# A nanobody at the surface of a DUF3225 protein

The starting design is a 125-residue nanobody that sets its three binding loops, CDR1 to CDR3, against a DUF3225 domain-containing protein from Burkholderiaceae.

Target sequence: MANATSAPHSINASSTMTTMPTTATTATTTPPLAPDPIARLVIEHECRARVLLAAELIDGGRSAELARVFCADARLVRPNGAALDGCDAIVASYAARPADRISRHLVLATHFHSVTPDAATAVTQVLLWSGSQSDAPGPFGRPARGQQIVGRFDDTFARTAHGWRIATRHASFELYVDGS

Starting nanobody: QLQLQESGPGLVKPSETLSLTCTVSGGSVSNLIYAWGWIRQPPGKGLEWIGHIDYDNVTLYNPSLENRVTISVDTSKNQFSLKLSSVTAADTAVYYCARFPNGRSPNPLDLVDYRGQGTLVTVSS

Modelled complex:
């Protein structure tokens, strides 16, 4: 066996990875390099802003504005496994929520695992509180109803002509307190 | 105690719509950690998942039935329902309403943790 395998035959210059770092050059033969530290901070800030805005729009009953946070071709997977394909489907789904439902998605943290100039991935931790419009508010608000949920979003983001948007979201529940 | 009770006609004519209601007591259809739905068992055959609906009215249906099935919730009555249109003799089965804990599974039947007693629906002229 020449050397292509462990003696194994592949040209001795099997790739730029074997001869020299070709540091800047290997960017074309290796995964895209992470952005510089300042560019990364800006990307993470913009993506976190989209996560926060999505929660505000959903909880505020402003589902018609969700194109501000989701890609046109975004995919959202619900905790029950149902998939919503496209921003129009996502908008329609949130518009169809029970009219009396109150939700508060308290975003705790978003942790990025991958950031490039055009894409990012992250996990968001959410505390979900719920109630009902059918309850009259008291001096300290309405009673919370149902479970309090620690939830998780596994998000991917894409840079679009209109800024950063959520491209995919996989939502799941991790922990709950059974309240009532 | 959670109880799920099916109700509806036991006989449906071919080409018509099968309509069932499940009344939930001892729990809430608005519960965030569950979805609510239907399974069926044709005579001499295994269980078949029909579909389910979550707390935000998002549905997931068996692809083989999705063009004929509608599941909906009435939160004021704590009920959910099944409509299956254009029925044939192949739709004769025992129908069960069921609770599906949230989760992902290639087979939704593996998620069922509670179901009703079942009601036989016969499709016949």
């Amino acid at each position: 066996m020449a050397n292509a395998t462990s003696a194994p035959h592949s040209i001795n210059a099997s790739s730029t990875m074997t001869t020299m770092p070709t540091t800047a050059t290997t960017a074309t033969t290796t995964p895209p390099l992470a952005p510089d530290p300042i560019a990364r901070l800006v990307i993470e800030h913009e993506c976190r802003a989209r996560v926060l805005l999505a929660a505000e729009l959903i909880d505020g009953g402003r589902s018609a504005e969700l194109a501000r946070v989701f890609c046109a071709d975004a995919r959202l997977v619900r905790p029950n496994g149902a998939a919503l394909d496209g921003c129009d489907a996502i908008v329609a789904s949130y518009a169809a929520r029970p009219a009396d439902r109150i939700s508060r998605h308290l975003v705790l943290a978003t942790h990025f695992h991958s950031v490039t100039p055009d894409a990012a991935t992250a996990v968001t931790q959410v505390l979900l509180w719920s109630g009902s419009q059918s309850d009259a508010p008291g001096p300290f608000g309405r009673p919370a109803r149902g479970q309090q949920i620690v939830g998780r979003f596994d998000d991917t983001f894409a840079r679009t002509a209109h800024g950063w948007r959520i491209a995919t979201r996989h939502a799941s529940f991790e922990l709950y307190v059974d309240g009532s | 105690q959670l109880q799920l009770q099916e109700s509806g006609p036991g006989l449906v004519k071919p080409s018509e719509t099968l309509s069932l209601t499940c009344t939930v007591s001892g729990g809430s259809v608005s519960n965030l950690i569950y979805a609510w739905g239907w399974i069926r068992q044709p005579p001499g055959k295994g269980l078949e998942w029909i579909g389910h609906i979550d707390y935000d009215n998002v549905t997931l249906y068996n692809p083989s039935l999705e063009n004929r099935v509608t599941i909906s919730v009435d939160t004021s009555k704590n009920q959910f329902s099944l409509k299956l249109s254009s029925v044939t003799a192949a739709d004769t089965a025992v129908y069960y309403c069921a609770r599906f804990p949230n989760g992902r599974s290639p087979n939704p039947l593996d998620l069922v943790d509670y179901r009703g007693q079942g009601t036989l629906v016969t499709v016949s002229s």

Numbering is sequential along each chain, not by an antibody scheme. In CDR1, Leu32 lies against target Leu128, Ser130 and Ile149, while its neighbours meet target Gln147. CDR2 faces a basic patch formed by target Arg78, Arg97 and Arg101. CDR3 reaches the target loop around Pro79 and the stretch from His170 to Phe173.

All structures and outcomes here are computed predictions, assessed at the interface rather than measured. Each round is compared with the parent, the best design so far.

## CDR2 and CDR3 around target Phe173

Round 1 changes CDR2 tyrosine 55 to glutamine, and the variant comes out behind in the prediction. The tyrosine rests against target Arg101 and Phe173, whereas the variant cannot be placed reliably. A flexible amide is probably a poor substitute for a flat ring here.

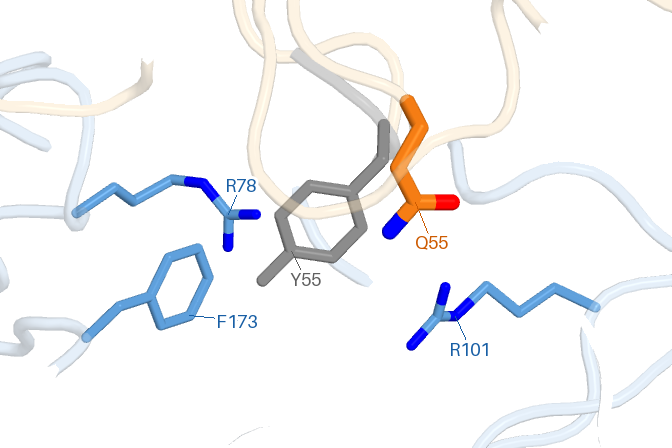
Tyrosine 55 to glutamine, with the old side chain gray, the new one orange, and target Arg78, Arg101 and Phe173 blue. Throughout, dashed lines are the polar contacts of just the one model drawn; a bond that most other predictions lack is treated as absent in the text.

Round 2, aspartate 56 to tyrosine in CDR2, brings a large predicted loss. The aspartate forms salt bridges with target Arg78, Arg97 and Arg101. No dependable pose emerges for the variant, but removing a negative charge from among these arginines is a likely cause.

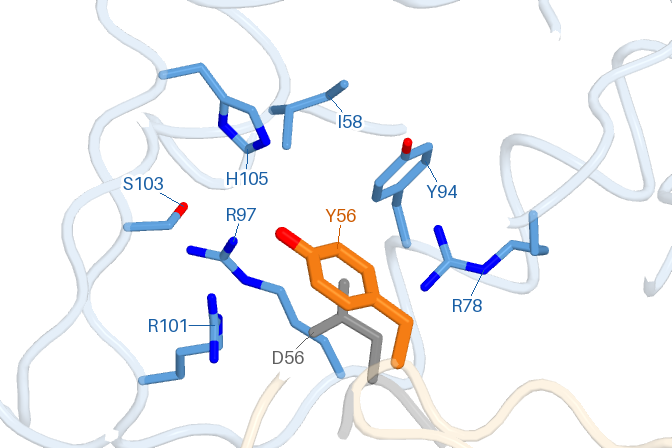
Aspartate 56 to tyrosine, among target Arg78, Tyr94, Arg97 and Arg101.

In round 3, swapping CDR3 asparagine 102 to arginine is predicted to diminish binding. The asparagine sits against target Pro79 and Phe173. A long cationic side chain may fit poorly there, though the variant's placement is too uncertain to tell.

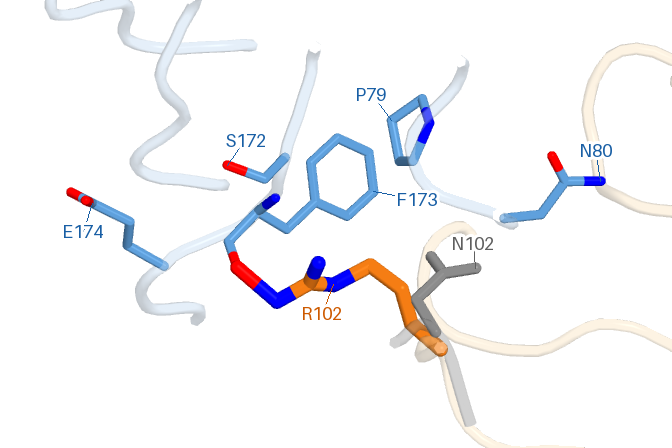
Asparagine 102 to arginine, beside target Pro79, Asn80 and Phe173.

Round 4 takes tyrosine 55 to phenylalanine and leaves the prediction about level. The ring still meets target Arg101 and Phe173, suggesting that the hydroxyl is dispensable, while CDR3 trades contact with target Pro79 for Gly81. The starting design remains the parent.

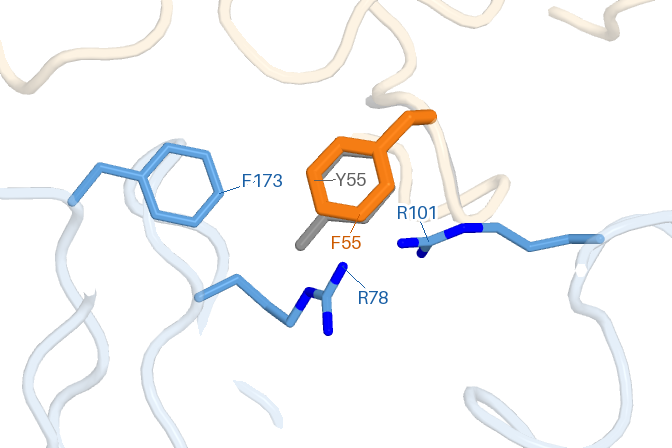
Tyrosine 55 to phenylalanine, near target Arg78, Arg101 and Phe173.

## CDR1 at target Gln147, and CDR3 position 104

With asparagine 31 to glutamate in round 5, the modelled interface improves. This CDR1 position gives up a hydrogen bond to target Gln147 and now only grazes it, while the backbone of binder Ile33 gains one to that residue. Other contacts lapse, including the salt bridge from binder Asp54 to target Arg78, so the contacts do not readily explain the gain. Glu31 is carried forward.

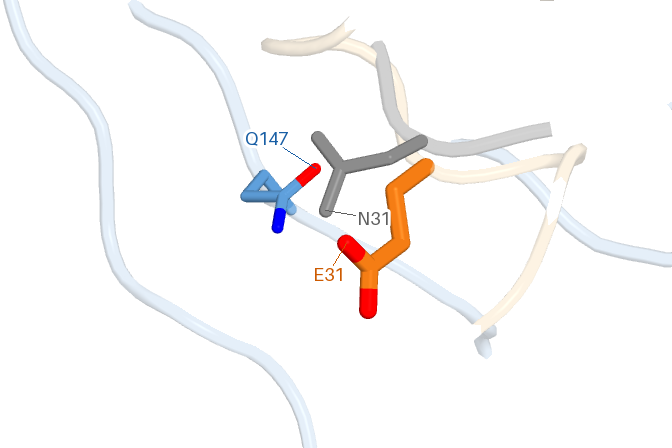
Asparagine 31 to glutamate, next to target Gln147.

Round 6 pairs isoleucine 33 to methionine in CDR1 with arginine 104 to leucine in CDR3, and underperforms in silico. Methionine keeps the contacts with target Gln147 and Tyr176 and adds Ile149 and Phe173. Leucine loses the arginine's hydrogen bond to the backbone of target Ala171 and merely brushes Gly81 and His170. Neither swap can be blamed alone, and both are dropped.

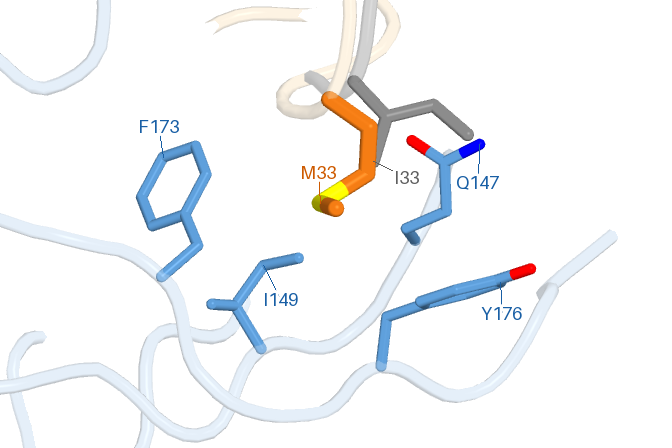
Isoleucine 33 to methionine, with target Gln147, Ile149, Phe173 and Tyr176.

Round 7, arginine 104 to proline, yields a predicted gain. The bond to target Ala171 again disappears, but proline settles against target Asn80. Its ring may steady CDR3 in a way that arginine and leucine cannot. Pro104 joins Glu31 in the parent.

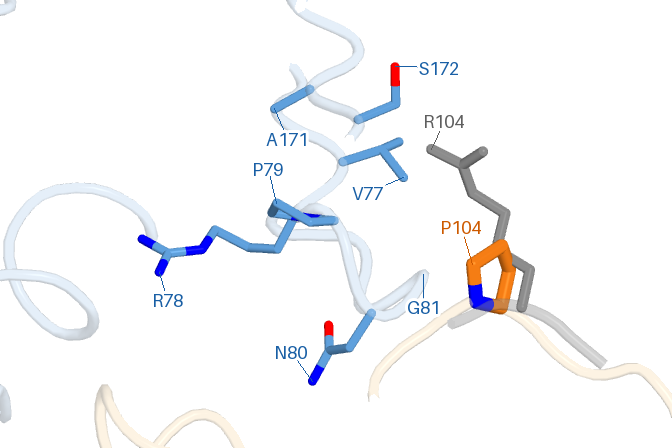
Arginine 104 to proline, by target Pro79, Asn80, Gly81 and Ala171.

## Along target Arg78 and the adjoining loop

Round 8 combines tyrosine 55 to methionine with aspartate 56 to proline, and the modelled interface deteriorates sharply. Methionine leaves target Arg101 and Phe173 for Pro98, with a backbone hydrogen bond to Arg78. Proline touches target Arg78, Tyr94 and Arg97 but cannot form salt bridges. The aromatic ring and the charge vanish together, so their shares of the loss cannot be separated.

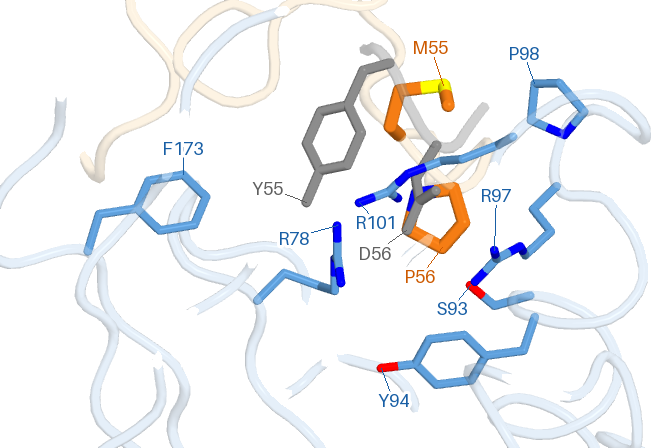
Tyrosine 55 to methionine and aspartate 56 to proline, amid target Arg78, Tyr94, Arg97, Pro98, Arg101 and Phe173.

In round 9, valine 58 to leucine in CDR2 and asparagine 102 to tyrosine in CDR3 together come out far behind in the prediction. Leucine keeps target Arg78 and adds Ala82. Tyrosine lies against target Pro79, Asn80 and Phe173, where the parent's asparagine only skims the first two. Binder Ile33, however, loses its backbone bond to target Gln147, so the added bulk may shift how the nanobody sits. The parent stands.

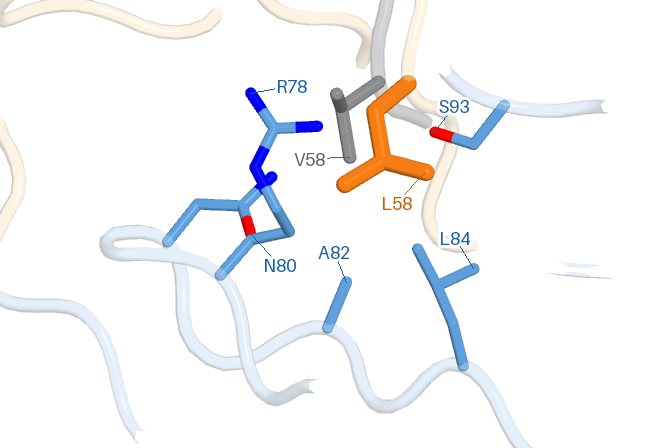
Valine 58 to leucine, near target Arg78, Asn80 and Ala82.

Round 10 makes two CDR3 swaps, glycine 103 to arginine and aspartate 110 to glutamate, and outperforms the parent in silico. Position 103 stays at the fringe of target Pro79 and Asn80, and position 110 has no lasting target contact in either form. Binder Pro104 gains contact with target Gly81, hinting at an indirect effect on loop shape. Both swaps are kept.

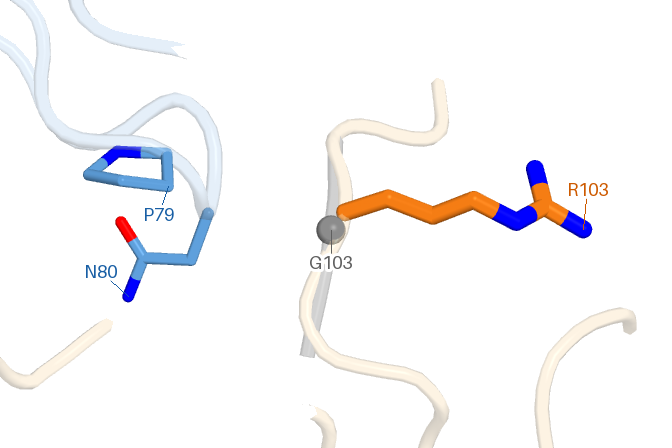
Glycine 103 to arginine, beside target Pro79 and Asn80.

Round 11 turns the new arginine 103 to serine, with essentially no predicted change. Serine makes the same glancing approach to target Pro79 and Asn80. The previous gain therefore seems not to need arginine itself, and could stem from replacing glycine, from Glu110, or from both. The parent retains Arg103.

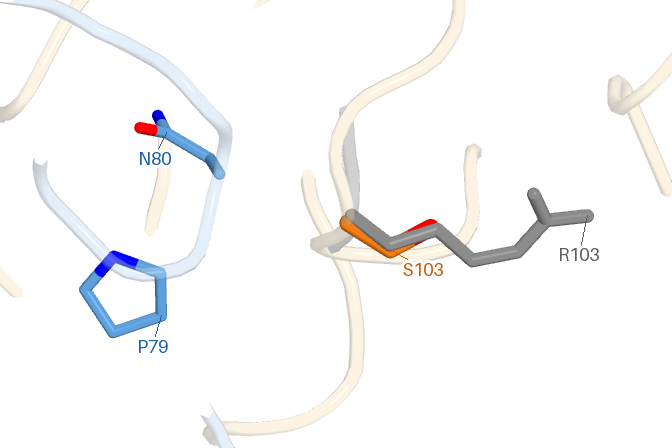
Arginine 103 to serine, beside target Pro79 and Asn80.

## The basic patch and the hydrophobic strands

Round 12, tyrosine 55 to asparagine, is predicted to diminish binding greatly. In this parent, tyrosine hydrogen-bonds to target Arg78 as well as lying against Arg101 and Phe173. Asparagine keeps that bond and adds a backbone bond to target Arg101, but loses the ring's packing. Polar contacts apparently cannot make up for it.

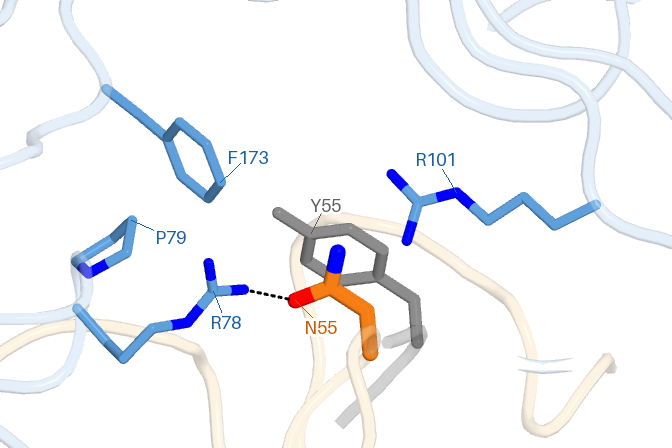
Tyrosine 55 to asparagine, with target Arg78, Pro79, Arg101 and Phe173.

Changing CDR1 leucine 32 to tryptophan in round 13 produces a predicted loss. Leucine fits against target Leu128, Ile149 and Phe173, with a backbone bond to Gln147. Tryptophan keeps all of these, spreads to target Ser103 and Trp129, and hydrogen-bonds to Ser130. The richer contacts do not explain the result, though the large indole may crowd the site.

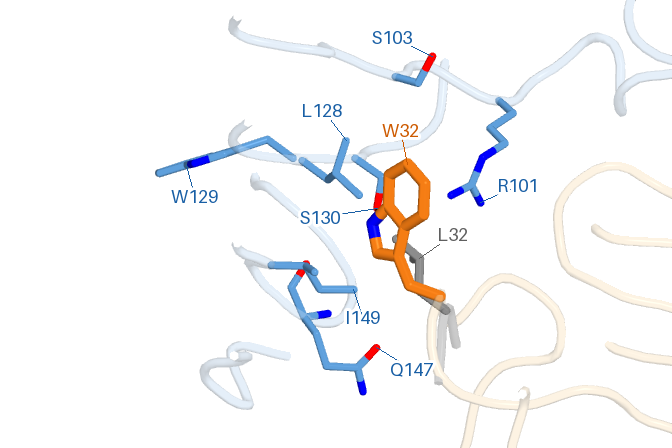
Leucine 32 to tryptophan, against target Leu128, Trp129, Ser130, Gln147 and Ile149.

Round 14 applies tyrosine 55 to phenylalanine to the current parent, and the two are roughly tied in silico. The hydrogen bond to target Arg78 goes, while contact with Arg101 and Phe173 stays. This is the converse of the asparagine swap and again points to the ring. The parent keeps Tyr55.

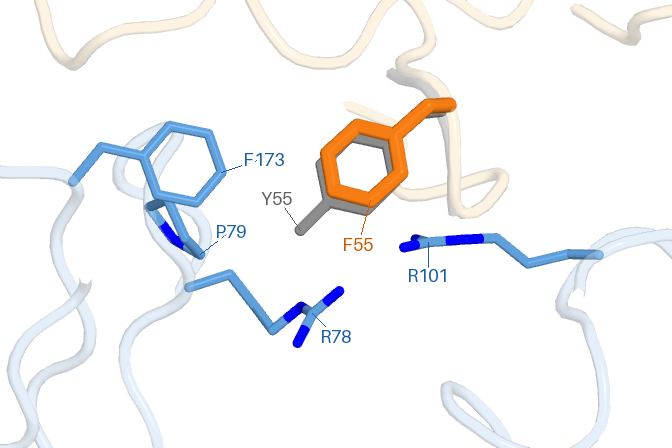
Tyrosine 55 to phenylalanine, with target Arg78, Pro79, Arg101 and Phe173.

In round 15, aspartate 56 to threonine comes out far behind in the prediction. The salt bridges to target Arg78, Arg97 and Arg101 give way to a hydrogen bond with Arg78. Since threonine is close to aspartate in size, lost charge is the likeliest cause, as with tyrosine at this position.

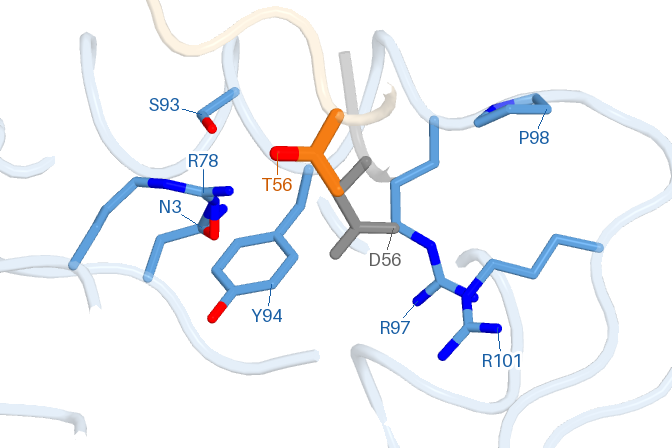
Aspartate 56 to threonine, among target Arg78, Arg97 and Arg101.

## The interface as a whole

The best design in the series is that of round 10, far ahead of the start in the prediction. It carries Glu31, Arg103, Pro104 and Glu110.

Final nanobody: QLQLQESGPGLVKPSETLSLTCTVSGGSVSELIYAWGWIRQPPGKGLEWIGHIDYDNVTLYNPSLENRVTISVDTSKNQFSLKLSSVTAADTAVYYCARFPNRPSPNPLELVDYRGQGTLVTVSS

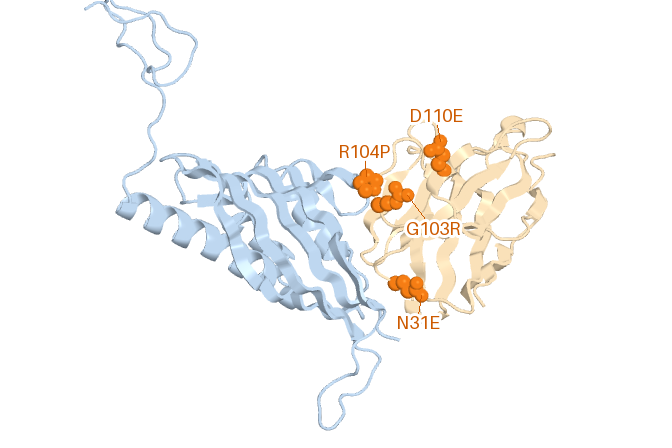
The final complex, with the target pale blue, the nanobody pale orange, and side chains that differ from the start as orange spheres.

The predictions favor a binder anchored by CDR2, with aspartate at position 56 to meet target Arg78, Arg97 and Arg101. Beside it, position 55 needs an aromatic ring, either tyrosine or phenylalanine, against target Arg101 and Phe173. In CDR1, they prefer leucine to tryptophan at 32, facing the target's hydrophobic strands, and glutamate to asparagine at 31. In CDR3, they favor proline at 104 against target Asn80 and Gly81, and arginine or serine at 103 in company with glutamate at 110.

They weigh against neutralizing position 56, removing the ring at 55, or placing arginine at 102. The binder pairs Met33 with Leu104 and Leu58 with Tyr102 also fall behind. On this surface, a larger side chain that touches more of the target is no assurance of better predicted binding.